Scientist: How does an antibody grip a helical surface where acidic side chains crowd around a few hydrophobic ones? That is the problem at this site on FliT from Shewanella, the flagellar chaperone for FliD.

The target sequence is: MKELNRVNEALSSSLLHLDEIDVNDETGDELVSDLQGLFGQRQKLLELLVADNEFDDREYLEQQLTLTQKYKLQASKVMRHRQNLLHSGKQSQRQINVYKTIDSNR

The starting antibody Fv is: VH: EVQLQESGPSLVKPSQTLSLTCSVTGDEVDKGQSSWIRKFPGNKLEYMGYINYDGFTEYHPSLKSRISITRDTSKNQYYLQLNSVTTEDTATYYCARKLDFYWGQGTSVTVSS VL: DIVLTQSPATLSVTPGDSVSLSCRASQSVNMMFHWYQQKSHESPRLLIKYTGHRHSGIPSRFSGSGSGTDFTLSINSVETEDFGMYFCQQLLHEEFTFGGGTKLEIK

Predicted structure:
Amino acid sequence: MKELNRVNEALSSSLLHLDEIDVNDETGDELVSDLQGLFGQRQKLLELLVADNEFDDREYLEQQLTLTQKYKLQASKVMRHRQNLLHSGKQSQRQINVYKTIDSNR
Amino acid sequence: EVQLQESGPSLVKPSQTLSLTCSVTGDEVDKGQSSWIRKFPGNKLEYMGYINYDGFTEYHPSLKSRISITRDTSKNQYYLQLNSVTTEDTATYYCARKLDFYWGQGTSVTVSS
Amino acid sequence: DIVLTQSPATLSVTPGDSVSLSCRASQSVNMMFHWYQQKSHESPRLLIKYTGHRHSGIPSRFSGSGSGTDFTLSINSVETEDFGMYFCQQLLHEEFTFGGGTKLEIK
């Protein structure tokens, strides 16, 4: 639970950073990669929690399902917004491809 | 260019509420993240919290019970309210935006009887 | 809670020296790590964003490096305008913690 809560914090912050940073800033690719890693880490922790026969906090699990949907919606919104800006701003093909990868994993 | 200016009282009595205003020019408050940070005597910085473009707020855990960050998009301003202040809240208060890329000049606040 | 420990607390140097300032996080903060300079009578100025990316207008003598928990700000050939306070900040965990600062002063 403690580790999952910290990953949730990191996910929220990473989405905030990606939403704030200029689309022309080359740091964007690194932030997208970090976000992908956090989603993967969160999924692994959830799978371990669900597989734990001694874990029975239904309310916590329901909160995590709600958070999963929230993060997916936030990520989709951020990625669509950045794709639109990159398209109209004639951004590099590499940045566009990275954002499409994030969107498809949702 | 983005410019931030803090305003408010320089002296507040203990147990009162500290209220500060950040006036923003060169950007729109409802299109970015807006934060408050303070610097104590002795050069220690503390991140107090933020309000995002959509109105979501996040506060430092030690301040959650007495802090409020709000905004007025029609005035392009955002605000700090800190309730029940003590002398330990004496600090220079800064507004900052875009995950602390832009800082105001700071305003000195003393909490004293 | 995330603690950022800056060292040393004070560096006394002569202009022209090269120096390194350290900041250590108690937990990984990934790449969400900034460095600021604050001179007397000024507000903090962003120097290095996201571990190693120099902010616009920052001289090339400033550089950042590190990862996860250990971060370094390097200044090649310190100039007289570089003296002042330097702060690190993590922006991954909700506390968005600052380090205690390093004072760079003239010897």

Colleague: It has to cover the nonpolar patches while accommodating the charges beside them. Every structure and binding effect here is a computed prediction, with nothing measured. Numbering runs sequentially along each chain, and each mutant is built on and compared with the reference, the best design so far.

Scientist: What does light-chain E94Q do?

Colleague: It scores above the starting design and becomes the reference. Light-chain Glu94, in CDR-L3, lies against target Glu9, putting like charges together. Glutamine keeps the contact without the charge, so relief of repulsion is the likely gain, even though light-chain His93 loses touch with target Arg6.

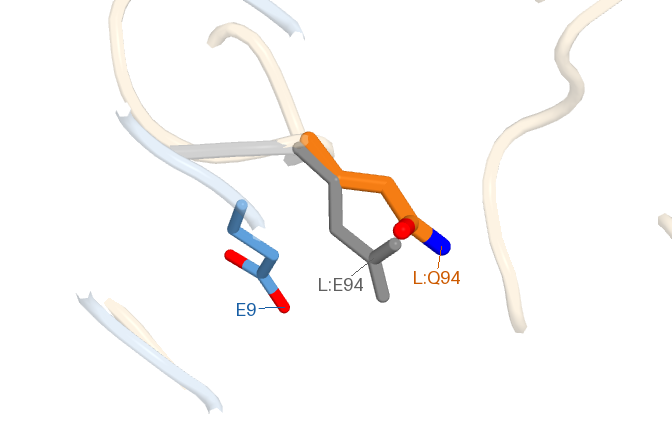
Light-chain E94Q beside target Glu9, with the old side chain gray, the new one orange and target residues blue. Only one of the repeated predictions is pictured each time, with dashes for its possible hydrogen bonds; the text counts only contacts that most of the models share.

Scientist: And light-chain N30R, L91W, E95I and F96Y together?

Colleague: That mutant scores below the reference. Arg30 turns a hydrogen bond with target Asp34 into a salt bridge and reaches target Leu38 and Gln41. Trp91 keeps the backbone hydrogen bond to target His17 and adds contact with Leu16. Ile95 removes an acid near target Glu9, while Tyr96 remains peripheral. These contacts look favorable and don't explain the drop.

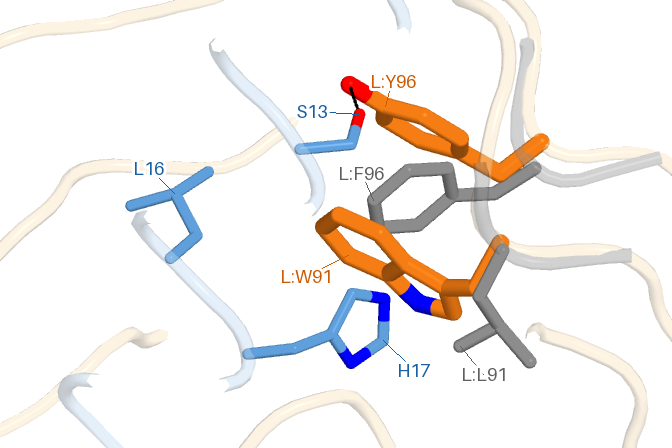
Light-chain L91W and F96Y with target Ser13, Leu16 and His17.

Scientist: What about heavy-chain L99G with light-chain Y50T and L91V?

Colleague: It scores far below the reference, and no reliable binding mode emerges. All three original residues touch target His17. Heavy-chain Leu99, in CDR-H3, also covers target Leu16 and Glu20, while light-chain Tyr50, in CDR-L2, spans target Ile21, Thr27 and Leu31. Shrinking them together plausibly hollows out the interface.

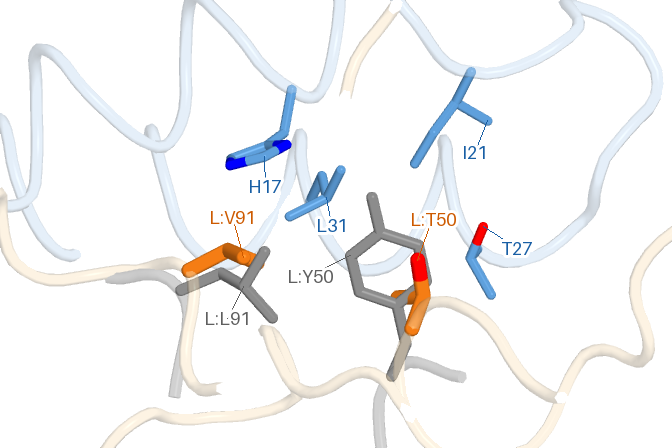
Light-chain Y50T and L91V with target His17, Ile21, Thr27 and Leu31.

Scientist: Suppose heavy-chain E28S and Q33L are combined with light-chain M31R.

Colleague: The result scores level with the reference, which stays. Heavy-chain Leu33 rests against target Leu16 and Glu20, keeping the backbone hydrogen bond to Glu20; position 28 makes no lasting contact either way. Light-chain Arg31 retains methionine's contacts and adds salt bridges to target Glu30 and Asp34. However, light-chain Asn30 loses its hydrogen bond to Asp34, which may offset the gain.

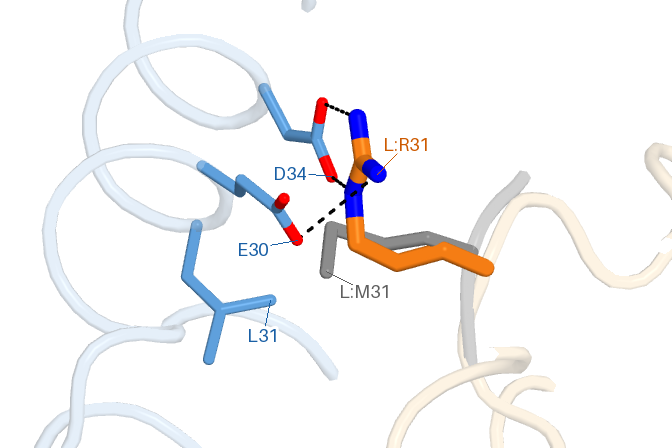
Light-chain M31R with target Glu30, Leu31 and Asp34.

Scientist: How does heavy-chain L99H fare alone?

Colleague: It scores far below the reference. Histidine touches the same target residues, Leu16, His17 and Glu20, and even hydrogen-bonds to His17, so the contacts alone don't account for this. My inference is that a rigid, polar ring suits this spot poorly: burying it means stripping away water, a cost that a hydrogen bond may not repay.

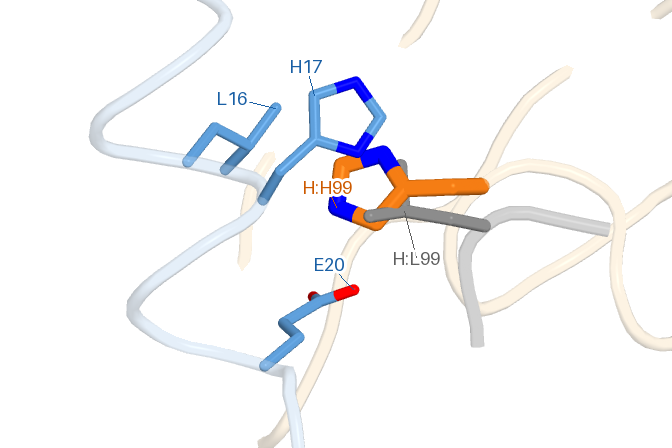
Heavy-chain L99H with target Leu16, His17 and Glu20.

Scientist: And light-chain F96Q?

Colleague: This one also scores far below the reference. Light-chain Phe96 only grazes target Ser13 and Leu16, and glutamine makes no lasting contact. Some contacts appear elsewhere, but heavy-chain Tyr50 and Leu99 both lose target Leu16, and heavy-chain Tyr53 loses its hydrogen bond to target Asp19. The aromatic ring may therefore hold the neighboring heavy-chain loops in position.

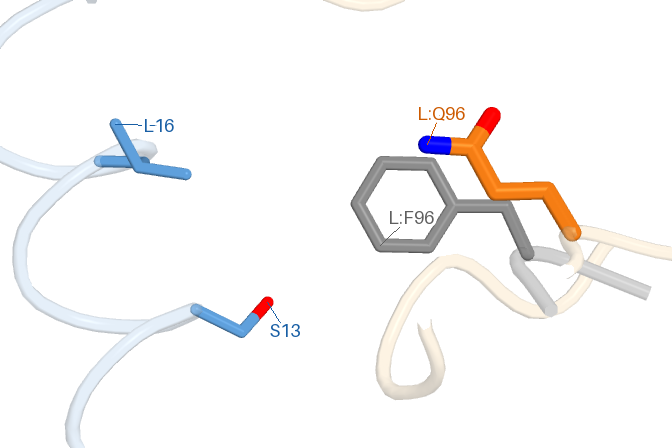
Light-chain F96Q with target Ser13 and Leu16.

Scientist: What happens with light-chain Y50D, L91Y and F96Y?

Colleague: They score far below the reference, and the complex can't be modelled with confidence. Asp50 gives up tyrosine's broad contact and brings negative charge toward an acidic surface. Tyr91 adds bulk where leucine meets target His17, and Tyr96 adds a hydroxyl. The first two are plausible causes, but the effects can't be separated.

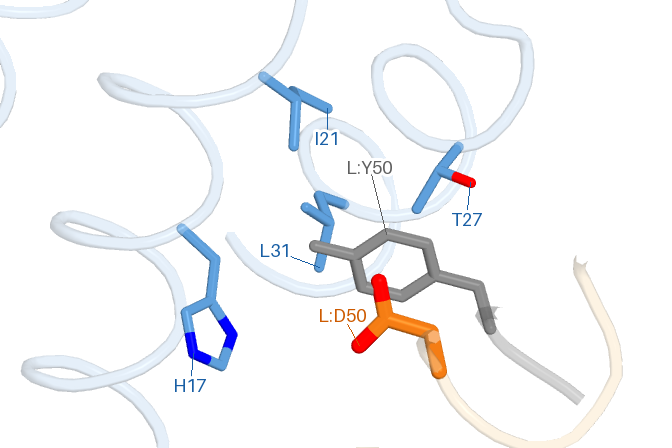
Light-chain Y50D with target His17, Ile21, Thr27 and Leu31.

Scientist: Take heavy-chain Y53F and L99N with light-chain F96N.

Colleague: That combination scores far below the reference, with no dependable placement on the target. Heavy-chain Phe53 lacks the hydroxyl for bonding to target Asp19. The asparagines put polar groups at heavy-chain 99 and light-chain 96, where polar replacements have each been costly alone.

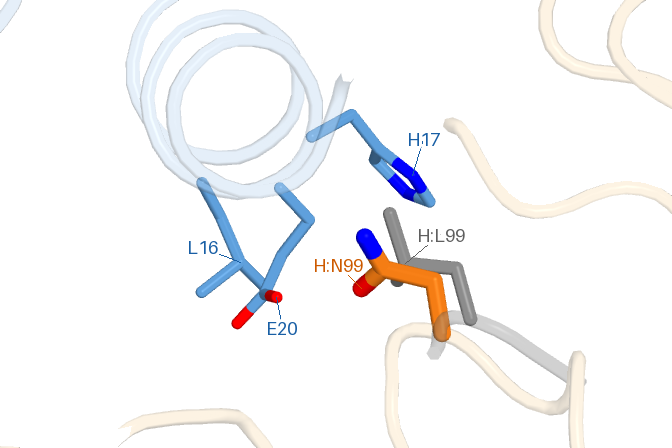
Heavy-chain L99N with target Leu16, His17 and Glu20.

Scientist: What of heavy-chain Y53W, D54N and L99I, plus light-chain Y50F?

Colleague: The mutant scores far below the reference, and its position on the target is uncertain. It removes the tyrosine hydroxyls that serve target Asp19 and His17, which may matter. It also reshapes heavy-chain 99 and neutralizes heavy-chain Asp54, which only brushes target Lys77. No single substitution can be blamed.

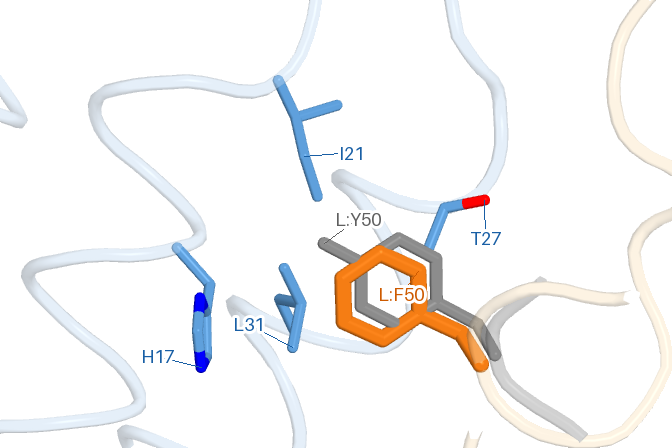
Light-chain Y50F with target His17, Ile21, Thr27 and Leu31.

Scientist: How about heavy-chain Q33L, Y53K and F56S with light-chain M31R?

Colleague: This scores above the reference and replaces it, so all four carry forward. Heavy-chain Lys53, in CDR-H2, trades tyrosine's contact with target Asp19 for salt bridges to Asp19 and Glu20 and a hydrogen bond to the Asp19 backbone. Heavy-chain Leu33 and light-chain Arg31 behave as before, and heavy-chain 56 has no stable contact. Since Q33L and M31R earlier belonged to a neutral mutant, the lysine is an attractive explanation, though it isn't isolated.

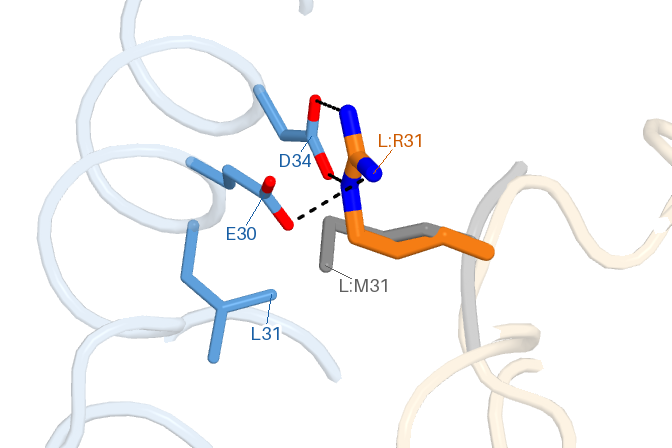
Light-chain M31R with target Glu30, Leu31 and Asp34.

Scientist: What does heavy-chain L99I do by itself?

Colleague: It scores about even with the reference, so leucine stays. Isoleucine covers the same target residues, Leu16, His17 and Glu20. The position apparently tolerates a different shape when the side chain remains aliphatic and similar in size.

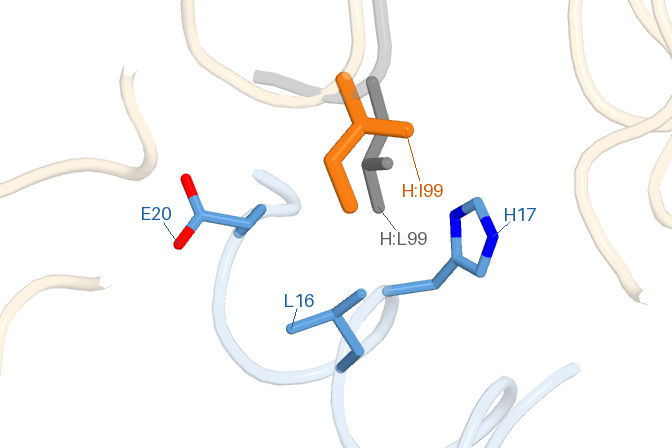
Heavy-chain L99I with target Leu16, His17 and Glu20.

Scientist: And heavy-chain K53R?

Colleague: Again the mutant scores on a par with the reference, and lysine is kept. Arginine preserves the salt bridge to target Asp19 but loses the backbone hydrogen bond and the bridge to Glu20. That suggests a positive charge near Asp19 matters more than those extra links.

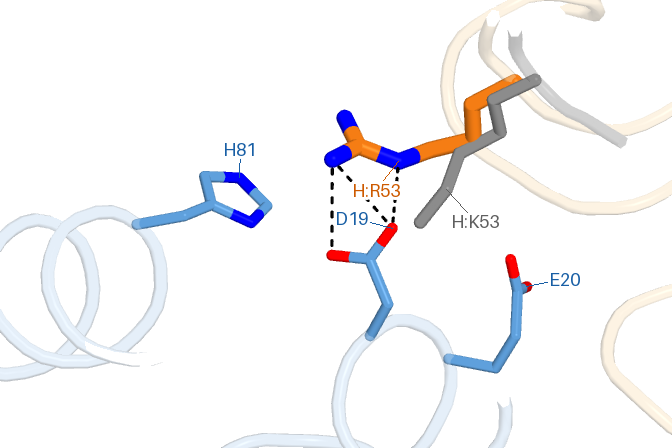
Heavy-chain K53R with target Asp19, Glu20 and His81.

Scientist: Consider heavy-chain Y50H and L99M with light-chain L92F.

Colleague: Together they score above the reference and become the new one. Light-chain Phe92 lies along target Glu9, Ala10 and Ser13, whereas leucine touched Ala10 and made a backbone hydrogen bond to Ser13. Heavy-chain Met99 keeps leucine's contacts, while heavy-chain His50 gives up target Leu16, and heavy-chain Lys53 loses its bridge to target Glu20. Broader coverage of the helix by the phenyl ring could explain the gain, but the credit belongs to the set.

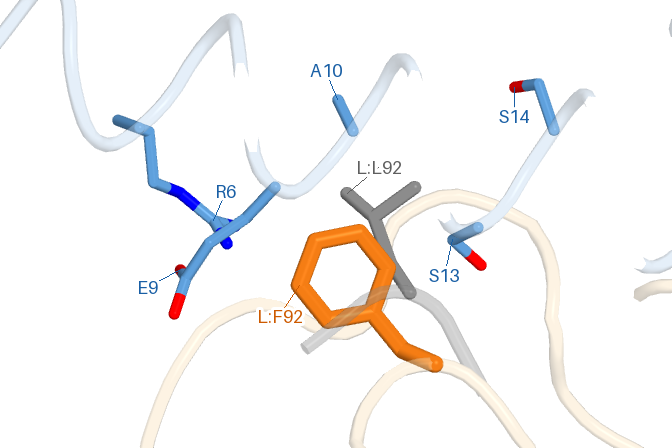
Light-chain L92F with target Arg6, Glu9, Ala10, Ser13 and Ser14.

Scientist: What comes of light-chain S28N, Y50F and F92I?

Colleague: They score far below the reference. Phe50 keeps tyrosine's nonpolar contacts but cannot hydrogen-bond to target His17, and light-chain Leu91 loses its backbone bond to His17 too. Ile92 reaches only target Ala10, and Asn28 loses serine's faint contact with target Arg6. Lost bonding at His17 and reduced helix coverage may both contribute.

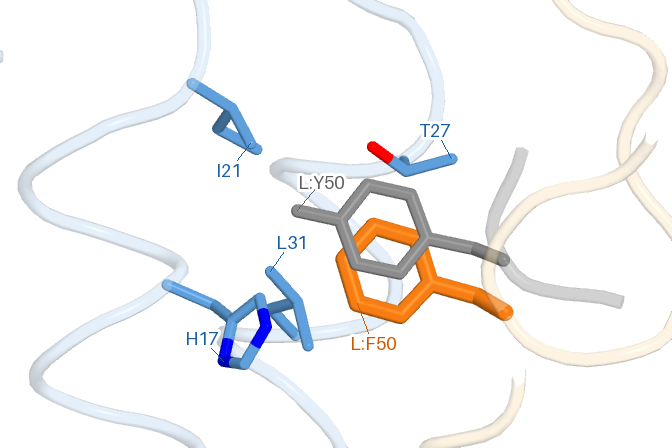
Light-chain Y50F with target His17, Ile21, Thr27 and Leu31.

Scientist: And light-chain F96Y alone?

Colleague: It scores much the same as the reference and isn't adopted. Tyrosine skims target Leu16 just as phenylalanine does, although light-chain Tyr50 loses contact with target Leu31. Set against the glutamine result, this suggests that the ring is what matters at light-chain 96.

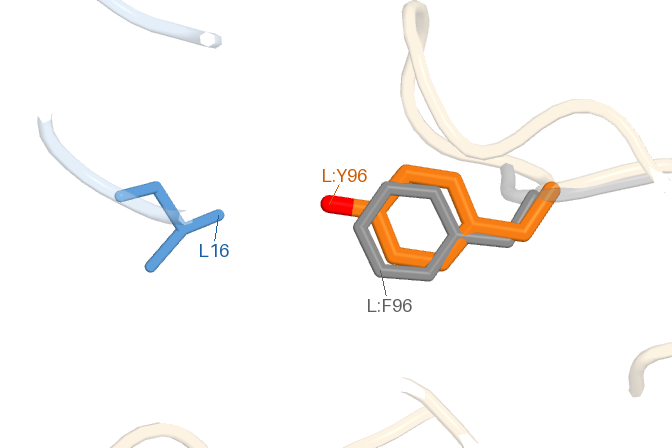
Light-chain F96Y beside target Leu16.

Scientist: What about heavy-chain L33Y and F101I with light-chain L91P?

Colleague: That mutant scores below the reference. Heavy-chain Tyr33 keeps leucine's contacts, while heavy-chain Ile101 loses a slight touch on target Ile21 and Asp25. Light-chain Pro91 still meets target His17, but its backbone hydrogen bond is gone. Light-chain Tyr50 gains a bond to target Asp34, while light-chain Arg31 loses its close fit against target Glu30 and Leu31. Proline may be distorting the loop, though it isn't tested alone.

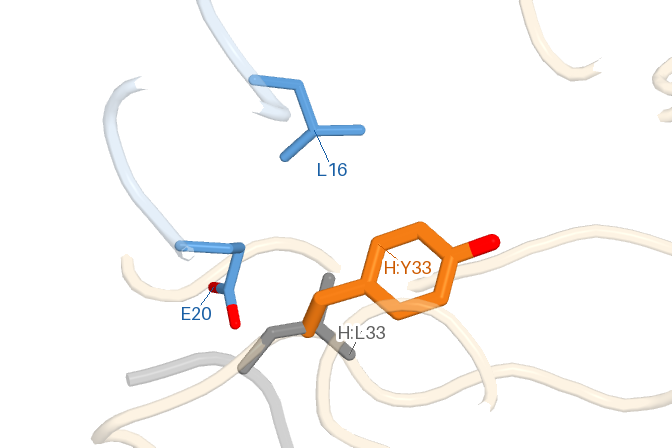
Heavy-chain L33Y with target Leu16 and Glu20.

Scientist: Which design is best overall?

Colleague: The one carrying heavy-chain Q33L, Y50H, Y53K, F56S and L99M with light-chain M31R, L92F and E94Q. It scores far above the start, and its predicted interface is confident.

Its sequence is: VH: EVQLQESGPSLVKPSQTLSLTCSVTGDEVDKGLSSWIRKFPGNKLEYMGHINKDGSTEYHPSLKSRISITRDTSKNQYYLQLNSVTTEDTATYYCARKMDFYWGQGTSVTVSS VL: DIVLTQSPATLSVTPGDSVSLSCRASQSVNRMFHWYQQKSHESPRLLIKYTGHRHSGIPSRFSGSGSGTDFTLSINSVETEDFGMYFCQQLFHQEFTFGGGTKLEIK

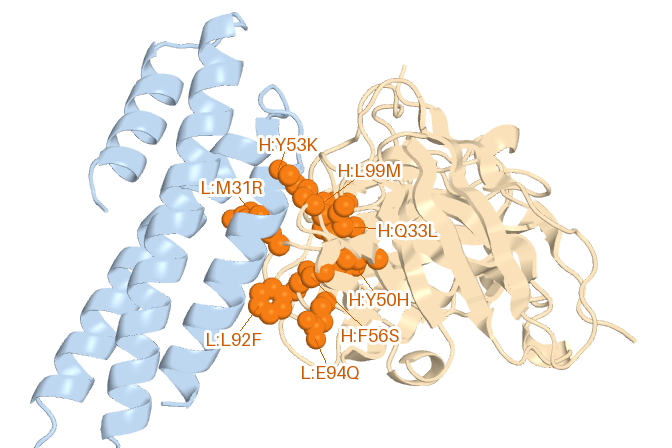
The final complex, with the target pale blue, the binder pale orange and side chains that differ from the start as orange spheres.

Scientist: So what does this target want from a binder?

Colleague: The predictions favor a snug center around target Leu16 and His17. That means leucine, isoleucine or methionine at heavy-chain 99, and an aromatic ring at light-chain 96, probably as support. They also favor keeping light-chain Tyr50 and Leu91, which hydrogen-bond to His17, though neither is varied alone. In the best design, heavy-chain Leu33 and light-chain Met32 and Phe92 extend the covered surface.

Around that center, they favor neutral glutamine at light-chain 94 beside target Glu9, and lysine or arginine at heavy-chain 53 facing target Asp19. Light-chain Arg31 pairs with target Glu30 and Asp34, and light-chain Lys49 with target Asp25, though their separate contributions are unknown. Avoid an acid next to Glu9, polar replacements at heavy-chain 99, loss of the ring at light-chain 96, and shrinking several residues around His17 at once. Added salt bridges alone don't guarantee better predicted binding.